Engineer: The binder covers a mostly helical surface on an aminotransferase class I/class II large domain-containing protein from a Dehalococcoidia bacterium. It is a nanobody, numbered sequentially along its chain.

The target sequence is MMEKFRIRRKIVHEGLNSIEGIDCRLPLGAFYAFPNISGTGLTSSEFAGKAFDEYGVALLSGTAFGKYGDNYIRISFANSEDNLSLAIDRLSKMIKDLH

The starting nanobody is DVQLVESGGGLVQAGGSLRVSCAASGRKFFIPITGWFRQAPGKEREFVAAIDKYYENTYYADSVKGRFTISRDSAKNTVYLQMNSLKPEDTAVYYCAAKRTLAPEEAPLPEAYDYWGQGTQVTVSS

Structure prediction before any mutation:
Amino acid sequence: MMEKFRIRRKIVHEGLNSIEGIDCRLPLGAFYAFPNISGTGLTSSEFAGKAFDEYGVALLSGTAFGKYGDNYIRISFANSEDNLSLAIDRLSKMIKDLH
Amino acid sequence: DVQLVESGGGLVQAGGSLRVSCAASGRKFFIPITGWFRQAPGKEREFVAAIDKYYENTYYADSVKGRFTISRDSAKNTVYLQMNSLKPEDTAVYYCAAKRTLAPEEAPLPEAYDYWGQGTQVTVSS
Repeated sequence: MMEKFRIRRKIVHEGLNSIEGIDCRLPLGAFYAFPNISGTGLTSSEFAGKAFDEYGVALLSGTAFGKYGDNYIRISFANSEDNLSLAIDRLSKMIKDLH
Repeated sequence: DVQLVESGGGLVQAGGSLRVSCAASGRKFFIPITGWFRQAPGKEREFVAAIDKYYENTYYADSVKGRFTISRDSAKNTVYLQMNSLKPEDTAVYYCAAKRTLAPEEAPLPEAYDYWGQGTQVTVSS
């Protein structure tokens, strides 16, 4: 459904950009966003690890794409709108808890 | 970091109409659901209406269905509650609230909302 993907993309784009230290360009691809997380003070591996281990959010470290990916993560928006909004909220709490 | 400001309250005769507004402001924020609650003196805060940002699905308390309409202006980050056929029992402080998750079954639950405005008084005289 084109409408569901458009809404999920919108949720992720707006939600990620609401988090301090995260800057996400509008995704142009099918099911992934690649936010820049360099403003959080975490490496992409630290971010991905903490998100999974402590906040239950599965995402991929940008280092999987080469040495220059350390400022980025990949997050799938092939998920329900409810789950995406929950993931955004959990990441927001993770960043708030760093400080 | 999110500020919600209600406006548009006032005194109105029974049978009249009033529109209250909730403007959201602040640094980068994510609010998939905005709701209206109200509290009359000596009573618990009760759910009135809610709207989601993405599908614009609306939810209403039974006591206001058919009389109140919630709507959203995305360009202004503002949510409106149009209140028609007002009754004295609608007298209350009306609070705007923002929910950071979509889970719409939680829309009537005050504890599911993360940000609250200071409220605007609506008084319906008989």

What does that surface offer?

Analyst: One target helix presents I7, K10, I11, E14, G15 and S18. Another presents E81, D82, S85, L86, I88, D89 and S92, so nonpolar side chains lie among several acids. All structures and outcomes here come from computation, not measurement.

Engineer: What does L102→T do in the binder's CDR3?

Analyst: It is predicted to diminish binding. Leucine rests against target E81, D82 and S85, and its backbone hydrogen-bonds to S85. Threonine yields no reliable pose, perhaps because it is too short and polar to fill that space. The starting design remains the current lead.

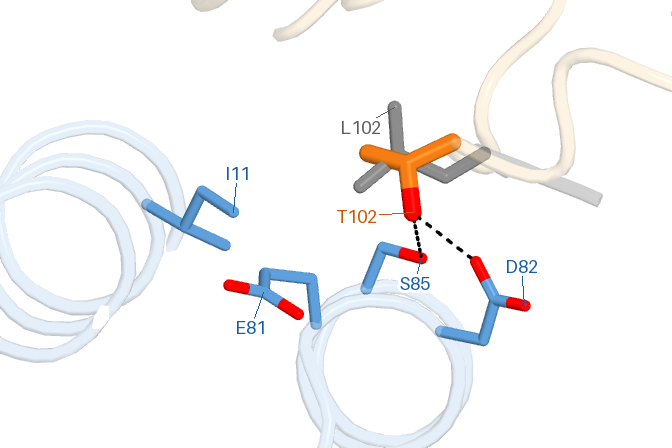
L102→T is shown near target E81, D82 and S85, with the old side chain gray, the new one orange and target residues blue. Here and below, any dashes link polar atoms that lie close in one sampled model; the text counts only contacts that most of the models share.

Engineer: And Y54→R, in CDR2?

Analyst: That candidate scores far below the current lead. Tyrosine lies against target I7, K10 and I11 and hydrogen-bonds to E14. Arginine cannot be placed with confidence, and losing the ring's broad packing face is a plausible cause.

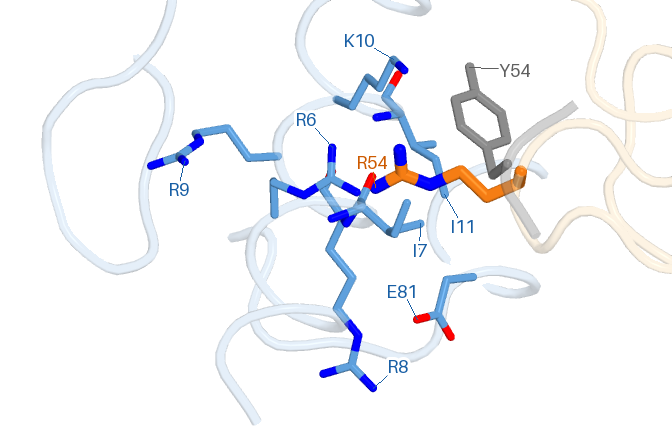
Y54→R is laid onto the earlier pose, near target I7, K10 and I11.

Engineer: How does L102→N fare?

Analyst: The modelled interface deteriorates sharply, with no dependable pose. Asparagine is close to leucine in size, which suggests that packing against target E81, D82 and S85 needs nonpolar character as well as bulk.

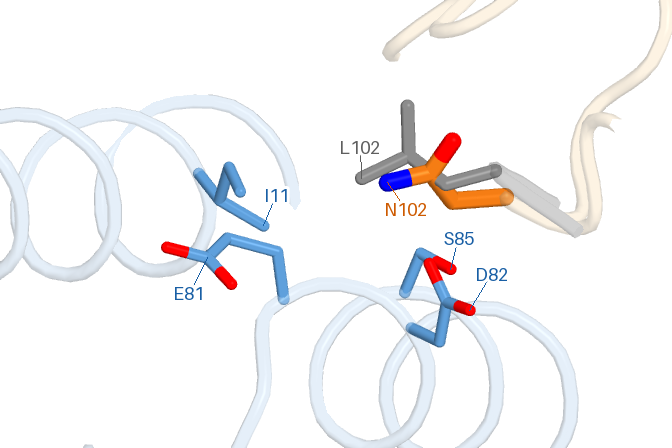
L102→N is overlaid on the earlier pose, beside target E81, D82 and S85.

Engineer: What about A103→F, in CDR3?

Analyst: It is predicted to boost binding, and this candidate becomes the current lead. Alanine only grazes target D82. Phenylalanine packs against D82 and L86, and its backbone gains a hydrogen bond to D82. The ring probably covers nonpolar surface that alanine cannot reach.

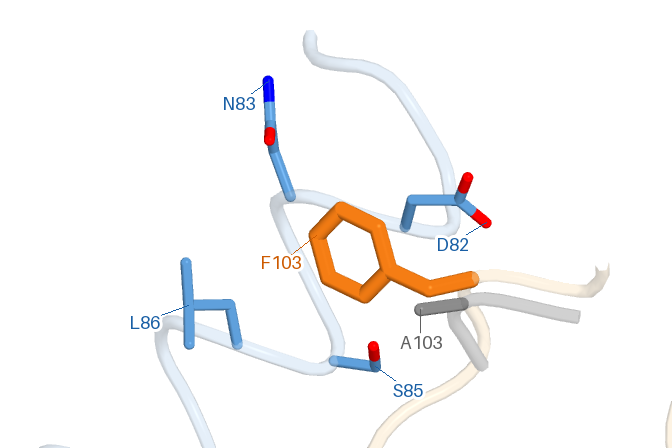
A103→F is shown with target D82, N83, S85 and L86.

Engineer: What happens with Y55→R, in CDR2?

Analyst: The modelled interface improves, so the current lead now carries A103→F/Y55→R. Tyrosine packs against target I7 and E81 and hydrogen-bonds to E81. Arginine keeps that packing and forms salt bridges with both E81 and D82, a likely source of the gain. The binder's neighbouring Y54 also shifts its packing from target I7 to E14.

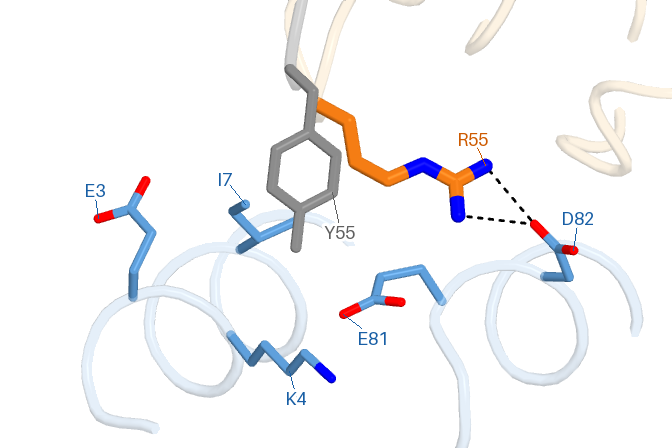
Y55→R appears alongside target I7, E81 and D82.

Engineer: What does T101→I do in CDR3?

Analyst: It is predicted to be very harmful. Both residues pack against target L86 and D89, but with isoleucine the binder's F103 loses its backbone hydrogen bond to target D82. The extra bulk may displace the loop, though the contacts do not fully explain so large a drop.

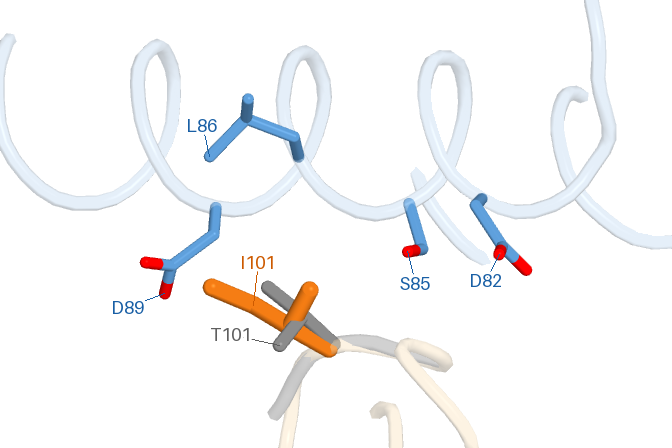
T101→I is shown with target D82, S85, L86 and D89.

Engineer: And F29→Y, over in CDR1?

Analyst: It scores about level with the current lead, which stays. Either ring just brushes target S18, so the added hydroxyl seems to have little to engage.

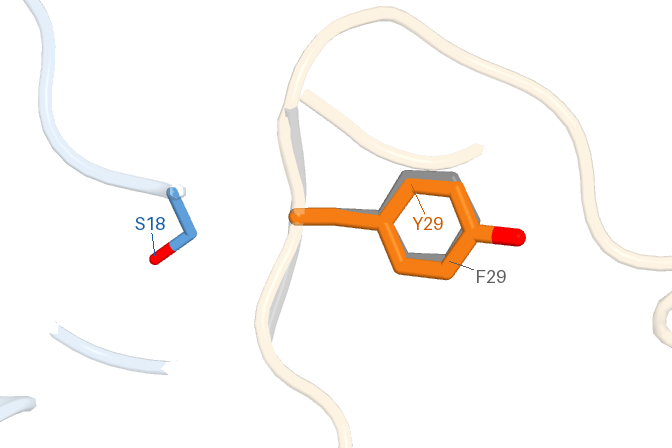
F29→Y is drawn next to target S18.

Engineer: What about its neighbour, K28→S?

Analyst: That is predicted to be harmless, but brings no gain and is not kept. Lysine leans on target S18, whereas serine hardly reaches it. That packing apparently contributes little.

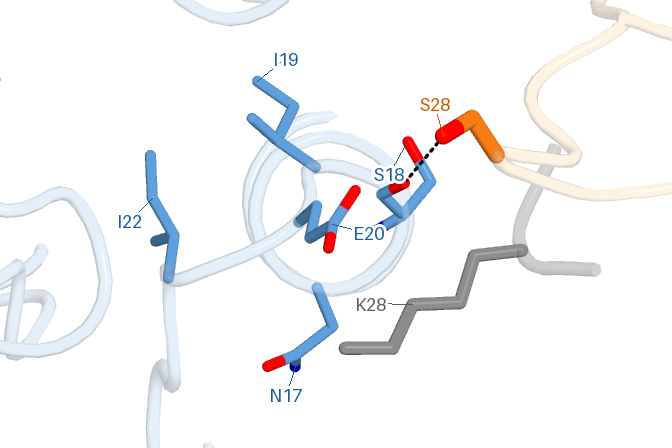
K28→S is shown near target N17, S18 and E20.

Engineer: How does P104→Y fare in CDR3?

Analyst: This candidate scores below the current lead. Proline makes only slight contact with target D82, and tyrosine adds a hydrogen bond to target E81. However, the binder's R55 loses its salt bridge to D82, and its Y54 stops packing against target E14. The new bond seems not to repay those losses.

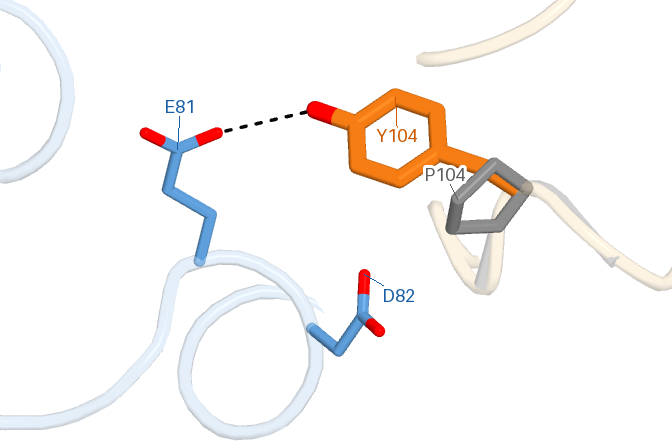
P104→Y is pictured with target E81 and D82.

Engineer: What does F30→S do in CDR1?

Analyst: It is predicted to diminish binding greatly. Phenylalanine spans both target helices, touching I11 and G15 on one and S85 and I88 on the other. Glycine's lack of a side chain leaves room for a ring. Serine gives no trustworthy pose, presumably because it leaves this largely nonpolar hollow empty.

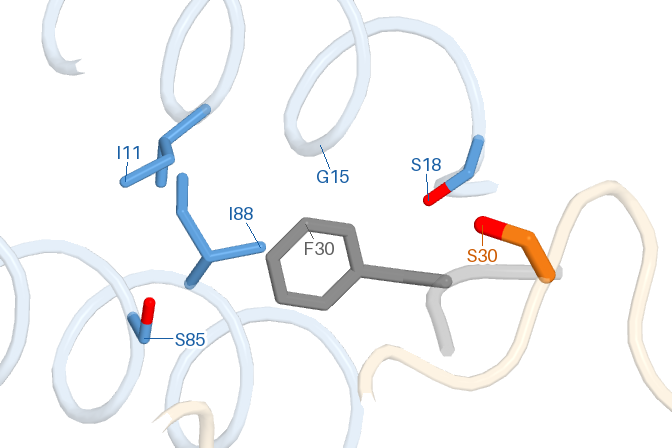
F30→S is shown among target I11, G15, S85 and I88.

Engineer: And F30→R?

Analyst: The modelled interface deteriorates severely, and the pose is again uncertain. Arginine is large, but it would put a charge between target I11 and I88, where a nonpolar ring probably fits much better.

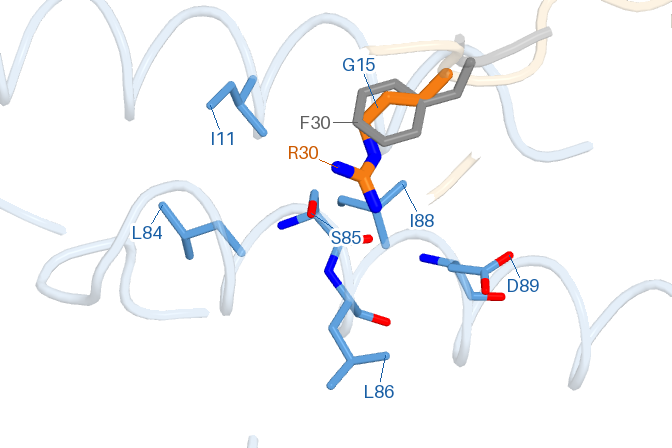
F30→R is superimposed on the earlier pose, near target I11, G15, S85 and I88.

Engineer: What follows from R100→N, in CDR3?

Analyst: Predicted binding is essentially unchanged, and the current lead stays. Arginine forms a salt bridge with target D89 and a hydrogen bond to S92, while asparagine packs against D89 and hydrogen-bonds to it. Elsewhere, the binder's Y115 gains a hydrogen bond to target K96, and its R55 loses packing against target E81. These changes may roughly cancel.

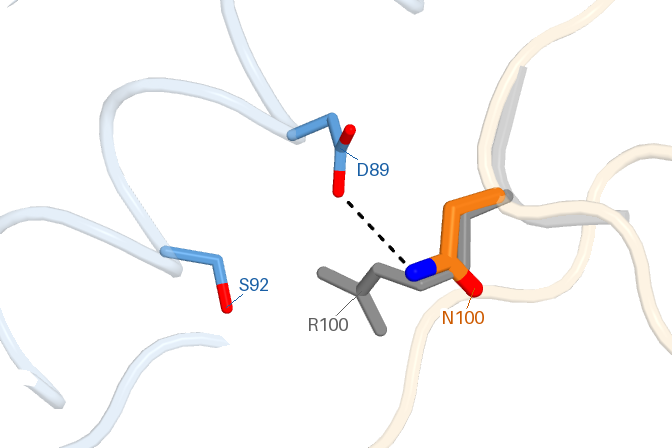
R100→N is shown with target D89 and S92.

Engineer: Back in CDR2, what about R55→W?

Analyst: It is predicted to be harmful. Tryptophan touches more of the target, packing against E3 and K4 as well as I7 and E81, but gives up both salt bridges. Beside target E81 and D82, positive charge appears to be worth more than broader contact.

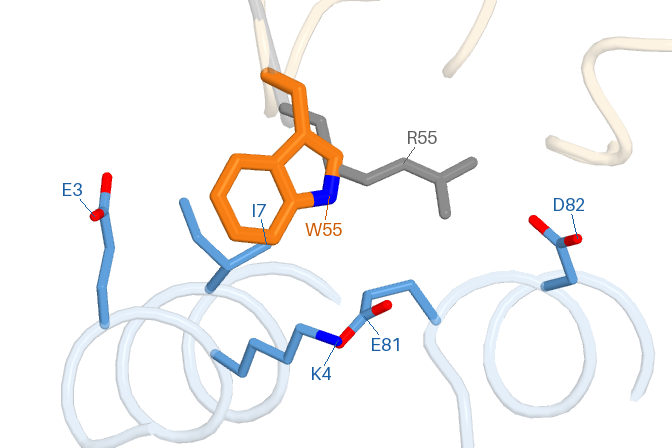
R55→W is drawn with target E3, K4, I7, E81 and D82.

Engineer: And R55→P?

Analyst: That scores far below the current lead, and no convincing pose emerges. Proline lacks the charge and reach to pair with target E81 and D82, and its rigid backbone may also distort CDR2.

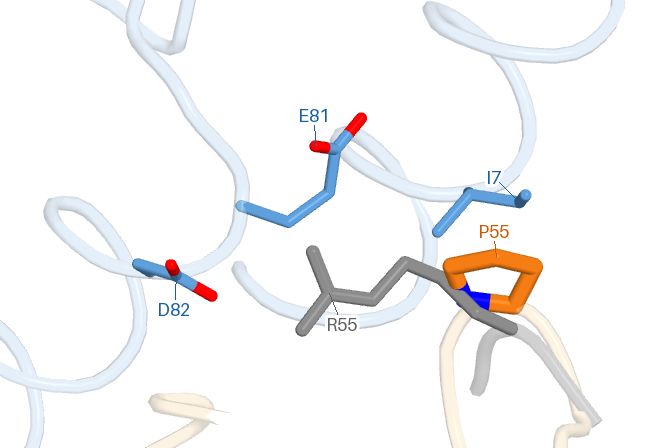
R55→P is laid onto the earlier pose, beside target I7, E81 and D82.

Engineer: How does F29→Q fare in CDR1?

Analyst: The modelled interface holds steady, so the edit is not carried forward. Glutamine, like phenylalanine, only skims target S18. Together with the tyrosine result, this suggests that the interface needs no ring here.

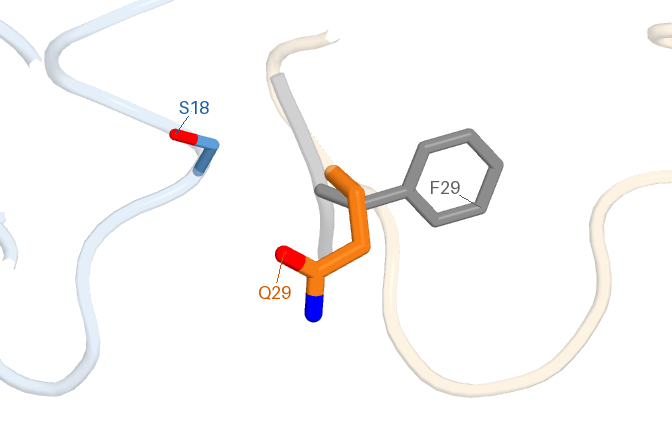
F29→Q is shown beside target S18.

Engineer: What does L102→R do in CDR3?

Analyst: It is predicted to diminish binding steeply. Arginine keeps the backbone hydrogen bond to target S85 and replaces leucine's packing with salt bridges to E81 and D82. Meanwhile, the binder's R55 loses its packing against E81 and its salt bridge to D82. The two arginines may compete for the same acids, and as with threonine and asparagine, leucine's nonpolar fit is gone.

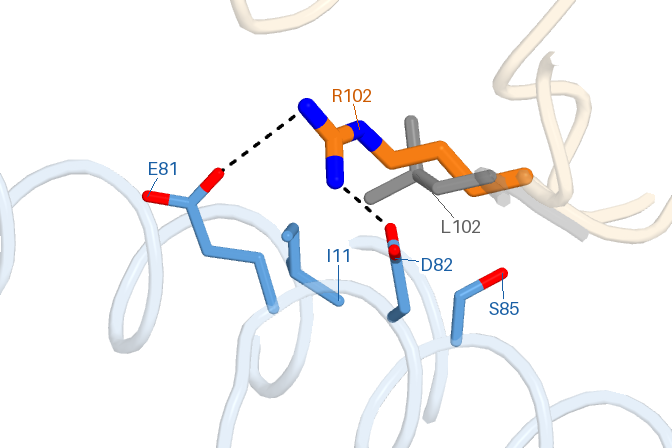
L102→R appears with target E81, D82 and S85.

Engineer: What about F30→H, in CDR1?

Analyst: This candidate scores far below the current lead. Histidine makes hydrogen bonds to target S85, including its backbone, and packs against I88 and D89. But phenylalanine's contacts with target I11 and G15 disappear, and the binder's R55 comes away from target I7. A smaller, polar ring seems unable to bridge the two helices.

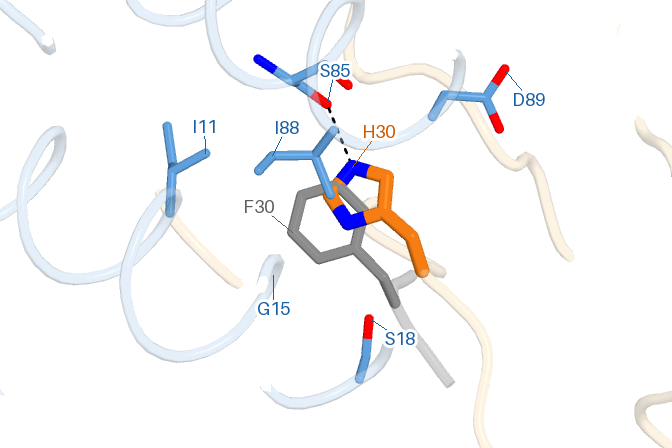
F30→H is shown among target I11, G15, S85, I88 and D89.

Engineer: And Y54→N, in CDR2?

Analyst: It is predicted to be strongly harmful. In the current lead, tyrosine packs against target K10, I11 and E14 and hydrogen-bonds to E14. Asparagine, like arginine, leaves the pose unresolved. Both can donate hydrogen bonds, so the missing aromatic surface is the likelier problem.

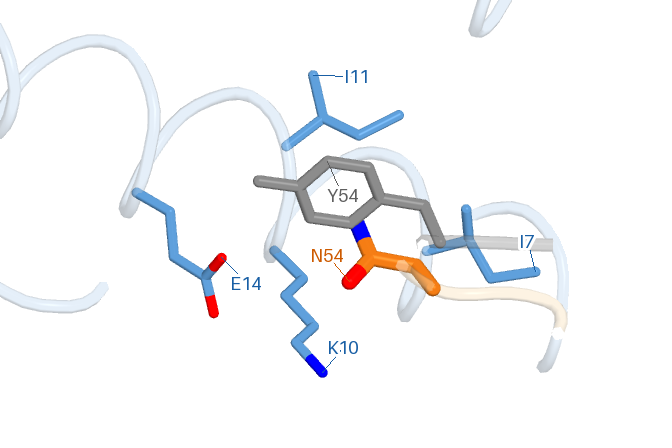
Y54→N is overlaid on the earlier pose, near target I7, K10, I11 and E14.

Engineer: Which design comes out best overall?

Analyst: The one carrying A103→F/Y55→R. It scores far above the starting nanobody, and its interface is predicted with confidence.

Its sequence is DVQLVESGGGLVQAGGSLRVSCAASGRKFFIPITGWFRQAPGKEREFVAAIDKYRENTYYADSVKGRFTISRDSAKNTVYLQMNSLKPEDTAVYYCAAKRTLFPEEAPLPEAYDYWGQGTQVTVSS

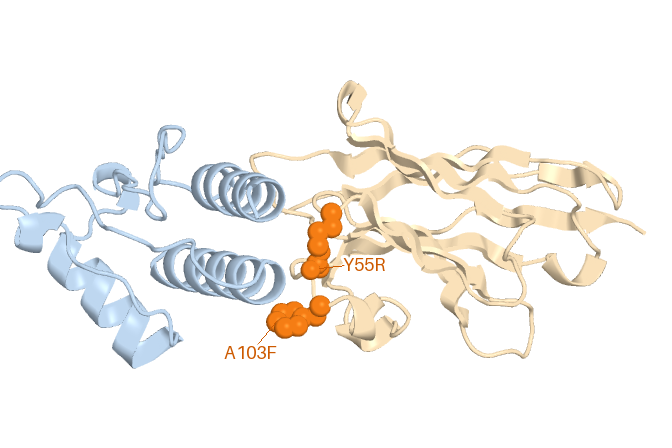
The whole final complex is shown with the target pale blue, the binder pale orange and the side chains that differ from the start as orange spheres.

Engineer: So what does this target want from a binder?

Analyst: The predictions favor close packing across both helices, with positive charge placed selectively. On the binder, that means a nonpolar ring at F30 between target I11 and I88, and an aromatic Y54 that lies on target K10 and I11 while hydrogen-bonding to E14. CDR3 does best with a compact T101, a nonpolar L102 against target S85, and a bulky F103 reaching target L86. Arginine at binder position 55 suits the target's E81 and D82.

Binder positions 28, 29 and 100 tolerate the replacements tried. The final model also pairs binder D1, R27 and K53 with target K96, E20 and E14 respectively, and leaves binder E105 near the like-charged target D82, but no edit tests those positions.

The predictions argue against small, polar or charged replacements for binder F30, Y54 and L102, against losing the charge at 55, and against isoleucine at 101 or tyrosine at 104. They also disfavor adding a hydrogen bond or salt bridge at the cost of established packing or a neighbour's contacts.